# Side-chain substitutions in a nanobody against a FeoA-like protein

Target, a bacterial ferrous iron transporter FeoA-like domain-containing protein (possibly one domain of it): MMPLSMANQGEPNIIKKVGGKDDVRSFLEKLGFVVGGTVTVISETNGNLIVNVKDSRVAIGKEMANKIMV

Starting nanobody: QVQLQESGGGLVQAGGSLRLSCAASGRTFSIYYMGWFRQAPGKEREFVAAVNWSGGSTYYADSVKGRFTISRDNAKNTVFLQMNSLKPEDTAVYYCAGGDLFPLGGSDDFVAYWGKGTQVTVSS

Computed backbone of the complex, before any changes:
């Protein structure tokens, strides 16, 4: 299990854990950030990520990316 | 519990400039990204620019690169969009947006907080 920021670019990963407060986790679930869901890192700079989830490109900050375990 | 308030919209001649502001209030420590979308009549809302809260990294849509500059005043929880060399095609309602995530393309459902929008009209 590793933070999303350590994932290989271009390779799909299965989400194993999503940290954070309940409100944030509920919002993320609606968008596809759920245990068992798939996320792909498109690019990474200093722990800040651009990812693809449910066919959308999304900027994720370093602190949030560290709460998503794959 | 975050409220976003835009200002600075208006009518401007092509080639002119405008500066939009968006002030965040409430529990602003829950926002990692702030930025702007715009929606022209009959078109889908589209990404314009974003800046992150901590590192100051900026992102721009290709259609505005080199003309628009996003910046942030950390002390006032405010982001600015400096819009130079305006074209009639920039005419739209401009929305401030924020959250822990920010869509750079695809669905705007990833935006947690929206402003009410400010009209920008660029006459030829």
């Amino acid at each position: 299990m590793m933070p999303l920021s350590m994932a290989n670019q271009g390779e799909p990963n299965i989400i194993k854990k999503v940290g954070g407060k309940d409100d944030v986790r509920s919002f993320l679930e609606k968008l596809g950030f759920v245990v068992g869901g798939t996320v792909t890192v498109i690019s990474e700079t200093n722990g800040n990520l651009i990812v693809n989830v449910k066919d959308s490109r999304v900027a994720i900050g370093k602190e949030m990316a560290n709460k998503i375990m794959v | 519990q975050v409220q976003l308030q835009e200002s600075g919209g208006g009518l401007v001649q092509a080639g002119g400039s405008l500066r939009l502001s968006c002030a965040a209030s409430g529990r602003t420590f829950s926002i990692y990204y702030m930025g702007w979308f715009r929606q022209a009549p009959g078109k889908e809302r589209e990404f314009v620019a974003a800046v992150n809260w901590s590192g100051g990294s900026t992102y721009y849509a290709d259609s505005v690169k080199g003309r628009f500059t996003i910046s942030r005043d950390n002390a006032k929880n405010t982001v600015f969009l400096q819009m130079n060399s305006l074209k009639p095609e920039d005419t739209a309602v401009y929305y401030c947006a924020g959250g822990d995530l920010f869509p750079l393309g695809g669905s705007d459902d990833f935006v947690a907080y929206w402003g009410k929008g400010t009209q920008v009209t660029v006459s030829s």

The target site combined a largely hydrophobic helical patch (Phe27, Leu28, Leu31, Met64) with strands bearing Asn48, Ile50 and Ser56 through Gly61. Numbering is sequential along each chain, not by an antibody scheme.

All structures and binding outcomes here were computed, and none was measured. Each variant was built on and compared with the reference, the best design so far.

## 1. L101G and F110M

In the binder's CDR3, Leu101 had packed against target Leu31, Val58 and Met64, and Phe110 against Leu31. By the model, the variant was less likely to bind. It had no reliable pose, and neither substitution could be blamed individually.

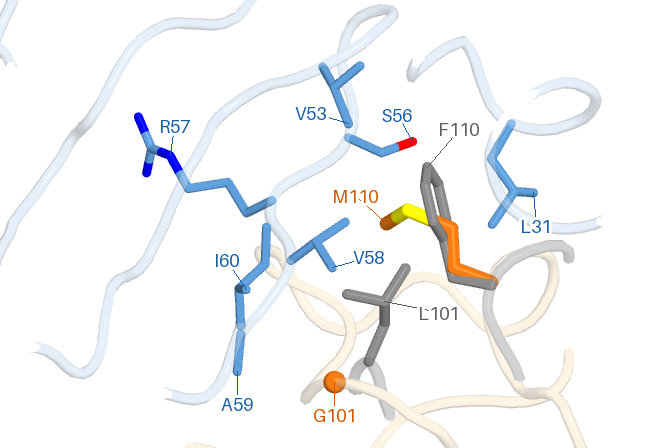
L101G and F110M on the reference pose near target Leu31 and Val58, with old side chains gray, new ones orange and target residues blue. Dashes in these pictures mark polar contacts in a single prediction; the description keeps to bonds found in a majority of the models.

## 2. L101P and P103L

These substitutions replaced binder Leu101, on the hydrophobic patch, and Pro103, which grazed target Arg57 and Val58. Predicted binding became less likely, and the pose was uncertain. Proline restricts the backbone, so moving it may have reshaped CDR3.

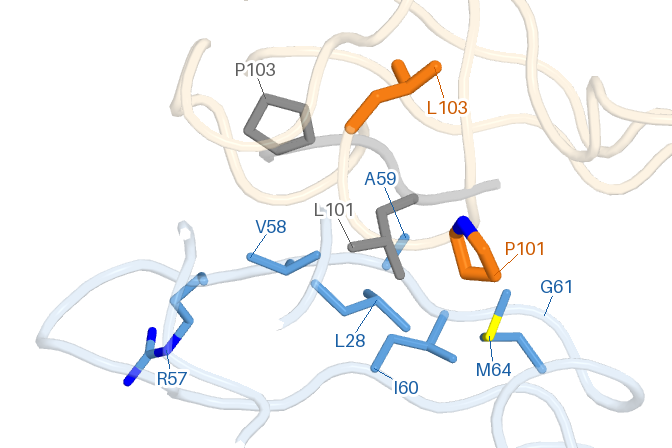
L101P and P103L on the reference pose, beside target Arg57, Val58 and Met64.

## 3. Y32H and Y33R

In CDR1, binder Tyr32 had hydrogen-bonded to target Asn48 and touched Gly61, while Tyr33 lay against Ala59, Ile60 and Gly61. The model rated this pair less likely to bind and could not place it confidently. Charged arginine may have suited that nonpolar stretch poorly.

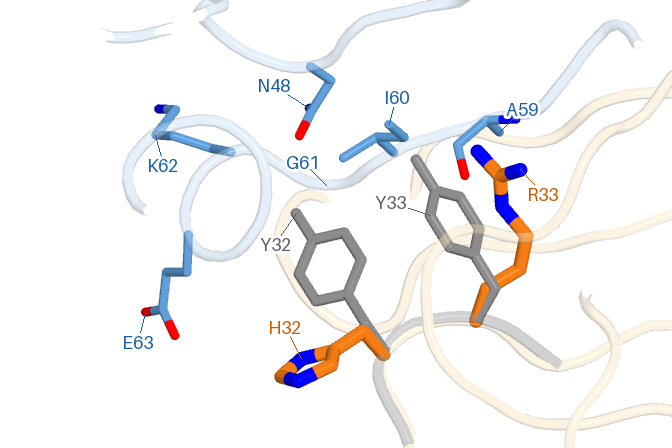
Y32H and Y33R on the reference pose, near target Asn48 and Ala59 through Gly61.

## 4. Y32K and F110H

Binder Tyr32 had met target Asn48 and Gly61, and Phe110 had covered Leu31. With both replaced, modelled binding was less likely and no dependable pose emerged. Histidine retained a ring but was perhaps too polar a partner for leucine.

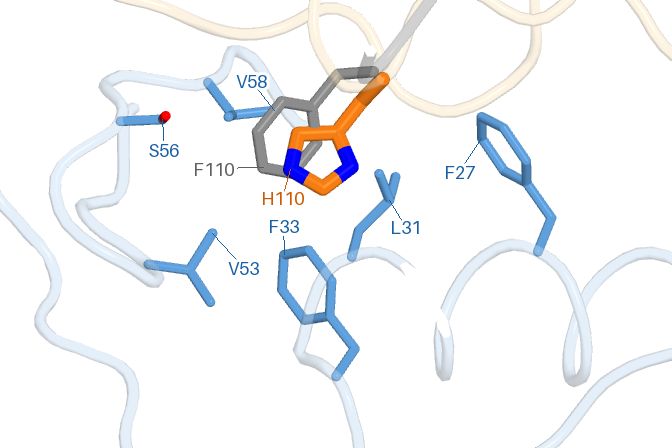
F110H on the reference pose, near target Phe27 and Leu31.

## 5. Y33W and F110S

This variant enlarged binder Tyr33, beside target Ala59 through Gly61, and shortened Phe110, beside Leu31. It was less likely to bind, by the model, and its placement was unresolved. Crowding by tryptophan or lost hydrophobic packing with serine could have been responsible.

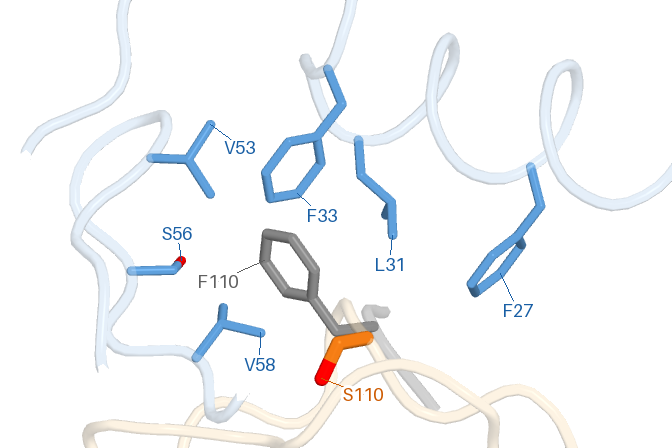
F110S on the reference pose, near target Leu31 and Val58.

## 6. Y33F and G106Y

Binder Tyr33, against target Ala59 through Gly61, lost its hydroxyl, while Gly106, which brushed Ser56, gained a ring. The model judged binding less likely and gave no trustworthy pose. Either the missing hydroxyl or the bulkier, stiffer loop might have mattered.

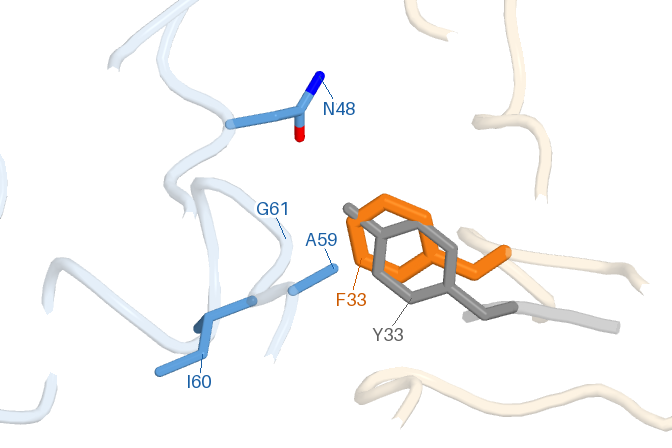
Y33F beside target Asn48, Ala59, Ile60 and Gly61.

## 7. D100I

Binder Asp100 had rested against target Met64. The variant was about as likely to bind, by the model, so the reference stayed unchanged.

Ile100 still touched Met64. Binder Tyr32 lost its contacts, Tyr33 took over the hydrogen bond to target Asn48, and binder Asn52 and Trp53 reached Asn48 and Gly61, respectively. These gains and losses apparently balanced.

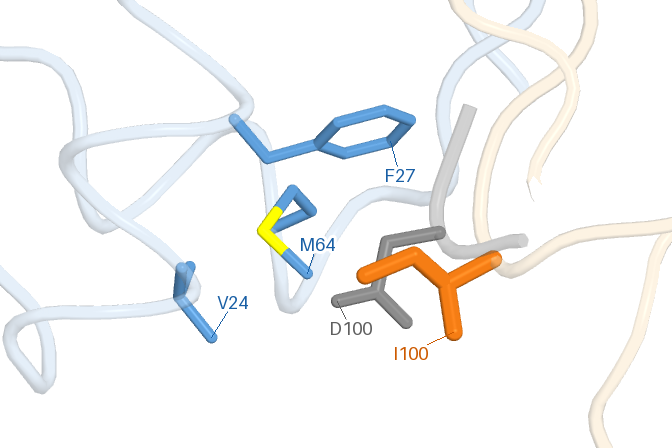
D100I near target Val24, Phe27 and Met64.

## 8. F110E

Binder Phe110, the neighbor of target Leu31, was changed alone. Binding was predicted to be less likely, with no convincing pose. A carboxylate against leucine would shed water without gaining a polar partner, which probably explained the decline.

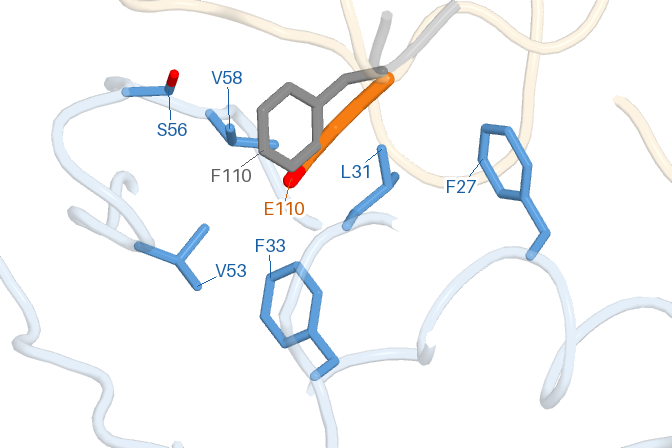
F110E on the reference pose, near target Leu31, Val53 and Val58.

## 9. P103L and L104D

Binder Pro103 had skimmed target Arg57 and Val58. Leu104 had packed against Ile50 and Ala59 and formed a backbone hydrogen bond with Arg57. The model found the variant less likely to bind and left its pose uncertain. Aspartate plausibly mismatched the nonpolar surface, although losing proline may also have contributed.

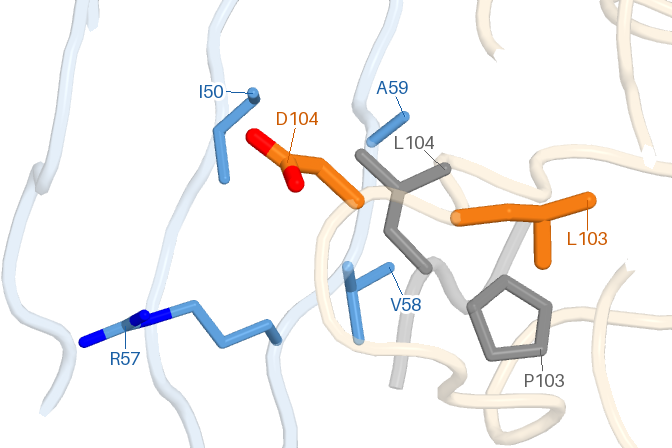
P103L and L104D on the reference pose, near target Ile50, Arg57 and Ala59.

## 10. D100I and L104I

Binder Asp100 had touched target Met64, and Leu104 had contacted Ile50, Ala59 and the Arg57 backbone. This variant was more likely to bind, by the model, and became the reference.

Ile100 reached target Phe27 as well as Met64. Ile104 packed against Ile50 and Arg57, retaining the backbone bond, and the CDR1 and CDR2 contacts shifted as in variant 7. Since D100I alone had been neutral, L104I seemingly tipped the balance, perhaps because β-branched side chains favor an extended backbone suited to strand pairing.

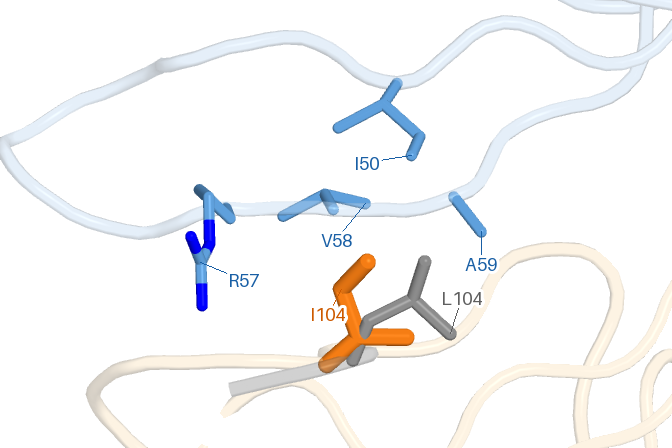
L104I beside target Ile50, Arg57, Val58 and Ala59.

## 11. Y33K and G106S

In the new reference, binder Tyr33 hydrogen-bonded to target Asn48 and the backbone of Ile60 and Gly61, and packed against Ala59 and Ile60. Gly106 lightly touched Ser56. Modelled binding became far less likely, without a credible pose. Lysine probably could not reproduce tyrosine's combined packing and bonding, though G106S was not tested separately.

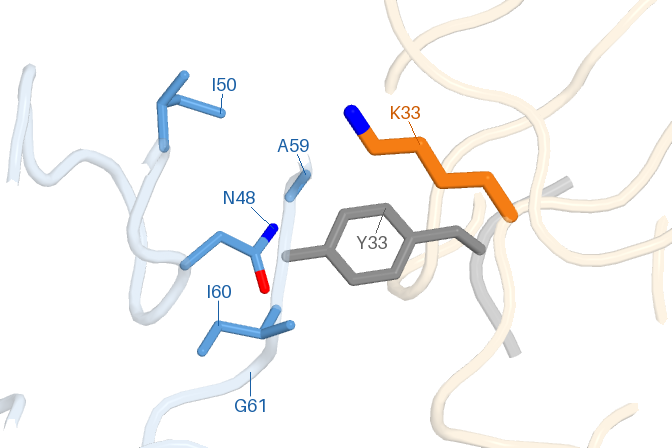
Y33K near target Asn48, Ala59, Ile60 and Gly61.

## 12. F102R

Binder Phe102 had formed a backbone hydrogen bond with target Ala59. Arginine made binding far less likely in the model, which settled on no pose. Because arginine can make the same backbone bond, that contact did not explain the result; the ring may have supported the loop's shape.

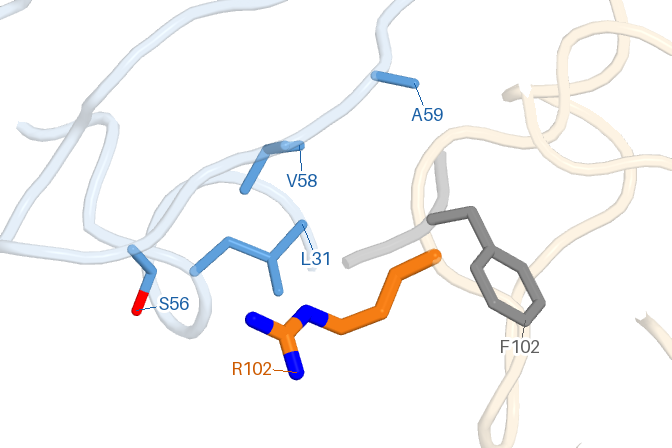
F102R near target Leu31, Val58 and Ala59.

## 13. S57T and F110M

Binder Ser57, in CDR2, had hydrogen-bonded to target Asn48, and Phe110 had packed against Leu31. The model scored the variant as more likely to bind, and both substitutions were carried forward.

Thr57 kept the hydrogen bond and added packing against Asn48, presumably through its methyl group. Flexible, nonpolar Met110 reached target Val53 and Val58 besides Leu31. Either could have supplied the gain.

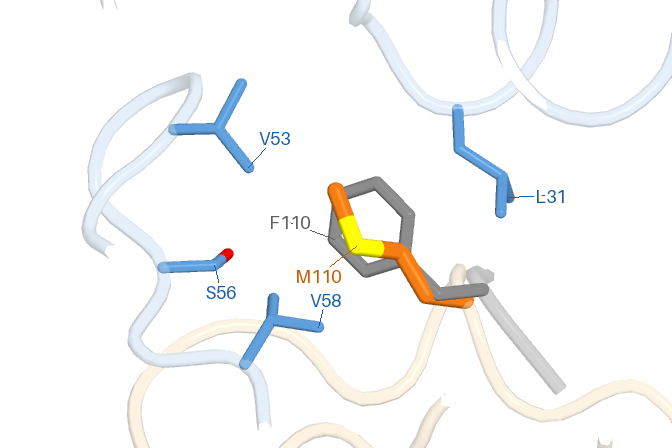
F110M among target Leu31, Val53, Ser56 and Val58.

## 14. P103L and G105R

Binder Pro103 had lain loosely by target Arg57 and Val58, while Gly105 bonded backbone to backbone with Arg57. The result was far less likely to bind, by the model, and had no reliable placement. Replacing both proline and glycine may have distorted the pairing segment, and the new arginine may have repelled target Arg57.

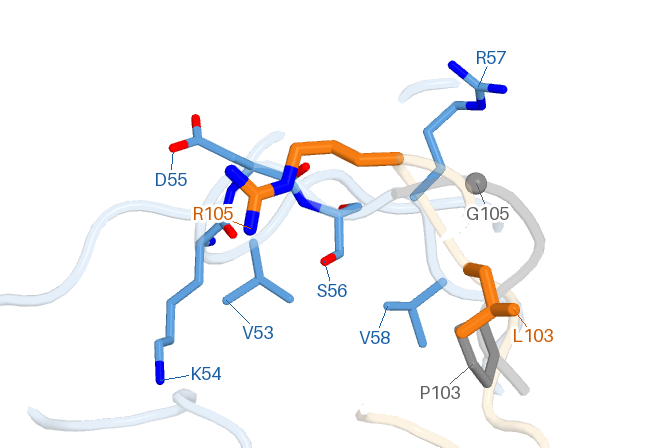
P103L and G105R on the reference pose, along target Lys54 through Val58.

## 15. Y33P and N52D

Binder Tyr33 and Asn52 had both hydrogen-bonded to target Asn48, with Tyr33 also engaging Ala59 through Gly61. Predicted binding was far less likely, and the pose was unresolved. Proline removed the ring and hydroxyl, and aspartate replaced a hydrogen-bond donor with a charge, so either could have disrupted this network.

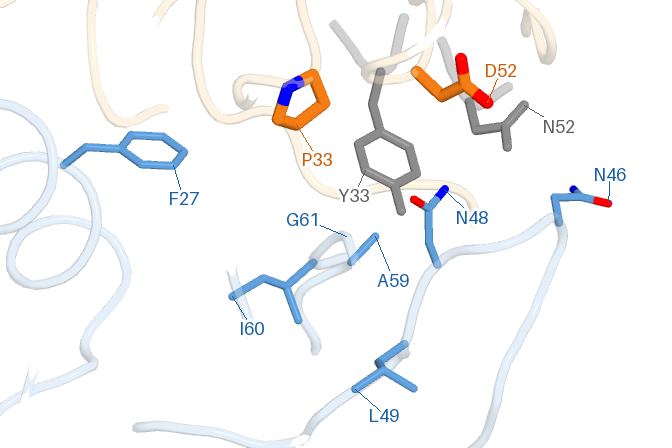
Y33P and N52D near target Asn48 and Ala59 through Gly61.

## 16. L101G

Binder Leu101 had packed against target Phe27, Leu31, Val58 and Ile60. Removing its side chain made the design far more likely to bind, by the model, and this variant became the reference.

Gly101 only brushed target Leu31, Ala59 and Ile60, but binder Ile100 gained Leu28 and Tyr113 gained Phe27. Met110 lost target Val53 and Val58, and binder Ser107 lost a hydrogen bond to Ser56. Glycine may have let the loop settle against the helix. L101G with F110M had fared worse in variant 1, so the benefit apparently depended on one or more of D100I, L104I and S57T.

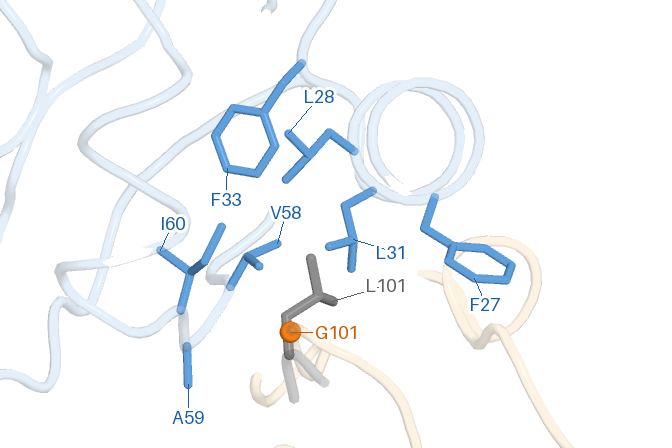
L101G near target Phe27, Leu28, Leu31 and Ile60.

## 17. P103Q

Binder Pro103 had made only glancing contact with target Leu31, Arg57 and Val58. With glutamine, modelled binding was far less likely and no confident placement was found. Such light contacts did not explain the loss. Every variant replacing this proline fared worse, suggesting that it held CDR3 in shape.

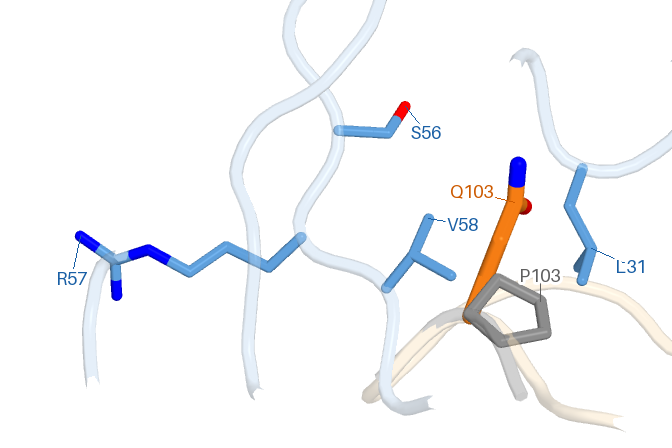
P103Q near target Leu31, Arg57 and Val58.

## The resulting design and the target's preferences

Variant 16 was best overall, carrying S57T, D100I, L101G, L104I and F110M. It had a confidently modelled interface and was predicted to be far more likely to bind than the starting nanobody.

Final sequence: QVQLQESGGGLVQAGGSLRLSCAASGRTFSIYYMGWFRQAPGKEREFVAAVNWSGGTTYYADSVKGRFTISRDNAKNTVFLQMNSLKPEDTAVYYCAGGIGFPIGGSDDMVAYWGKGTQVTVSS

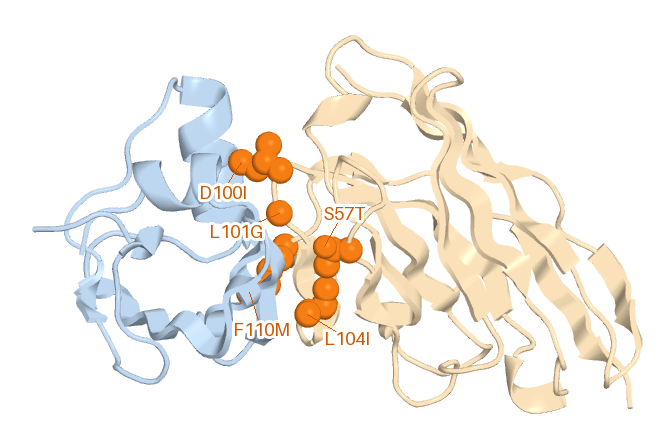
The final complex, with the target pale blue, the binder pale orange and the substituted side chains as orange spheres.

The predictions favored a CDR3 that paired with the target's strand, joining the backbone of binder Phe102 to Ala59, and those of Ile104 and Gly105 to Arg57. They favored nonpolar side chains alongside it: binder Ile104 on target Ile50, Ile100 on Phe27, Leu28 and Met64, and Met110 on Leu31, with Ala112 and Tyr113 against Phe27. Glycine was preferred at binder position 101, but only in the later background.

Around target Asn48, the favored design used neutral hydrogen-bonding groups from binder Tyr33, Asn52 and Thr57, supported by packing from Trp53. Every replacement of Tyr33 fared worse, although none was tested alone. The predictions argued against charge at binder positions 102 and 110, against replacing Pro103 and, less directly, against charge at 104 or side chains at Gly105 and Gly106.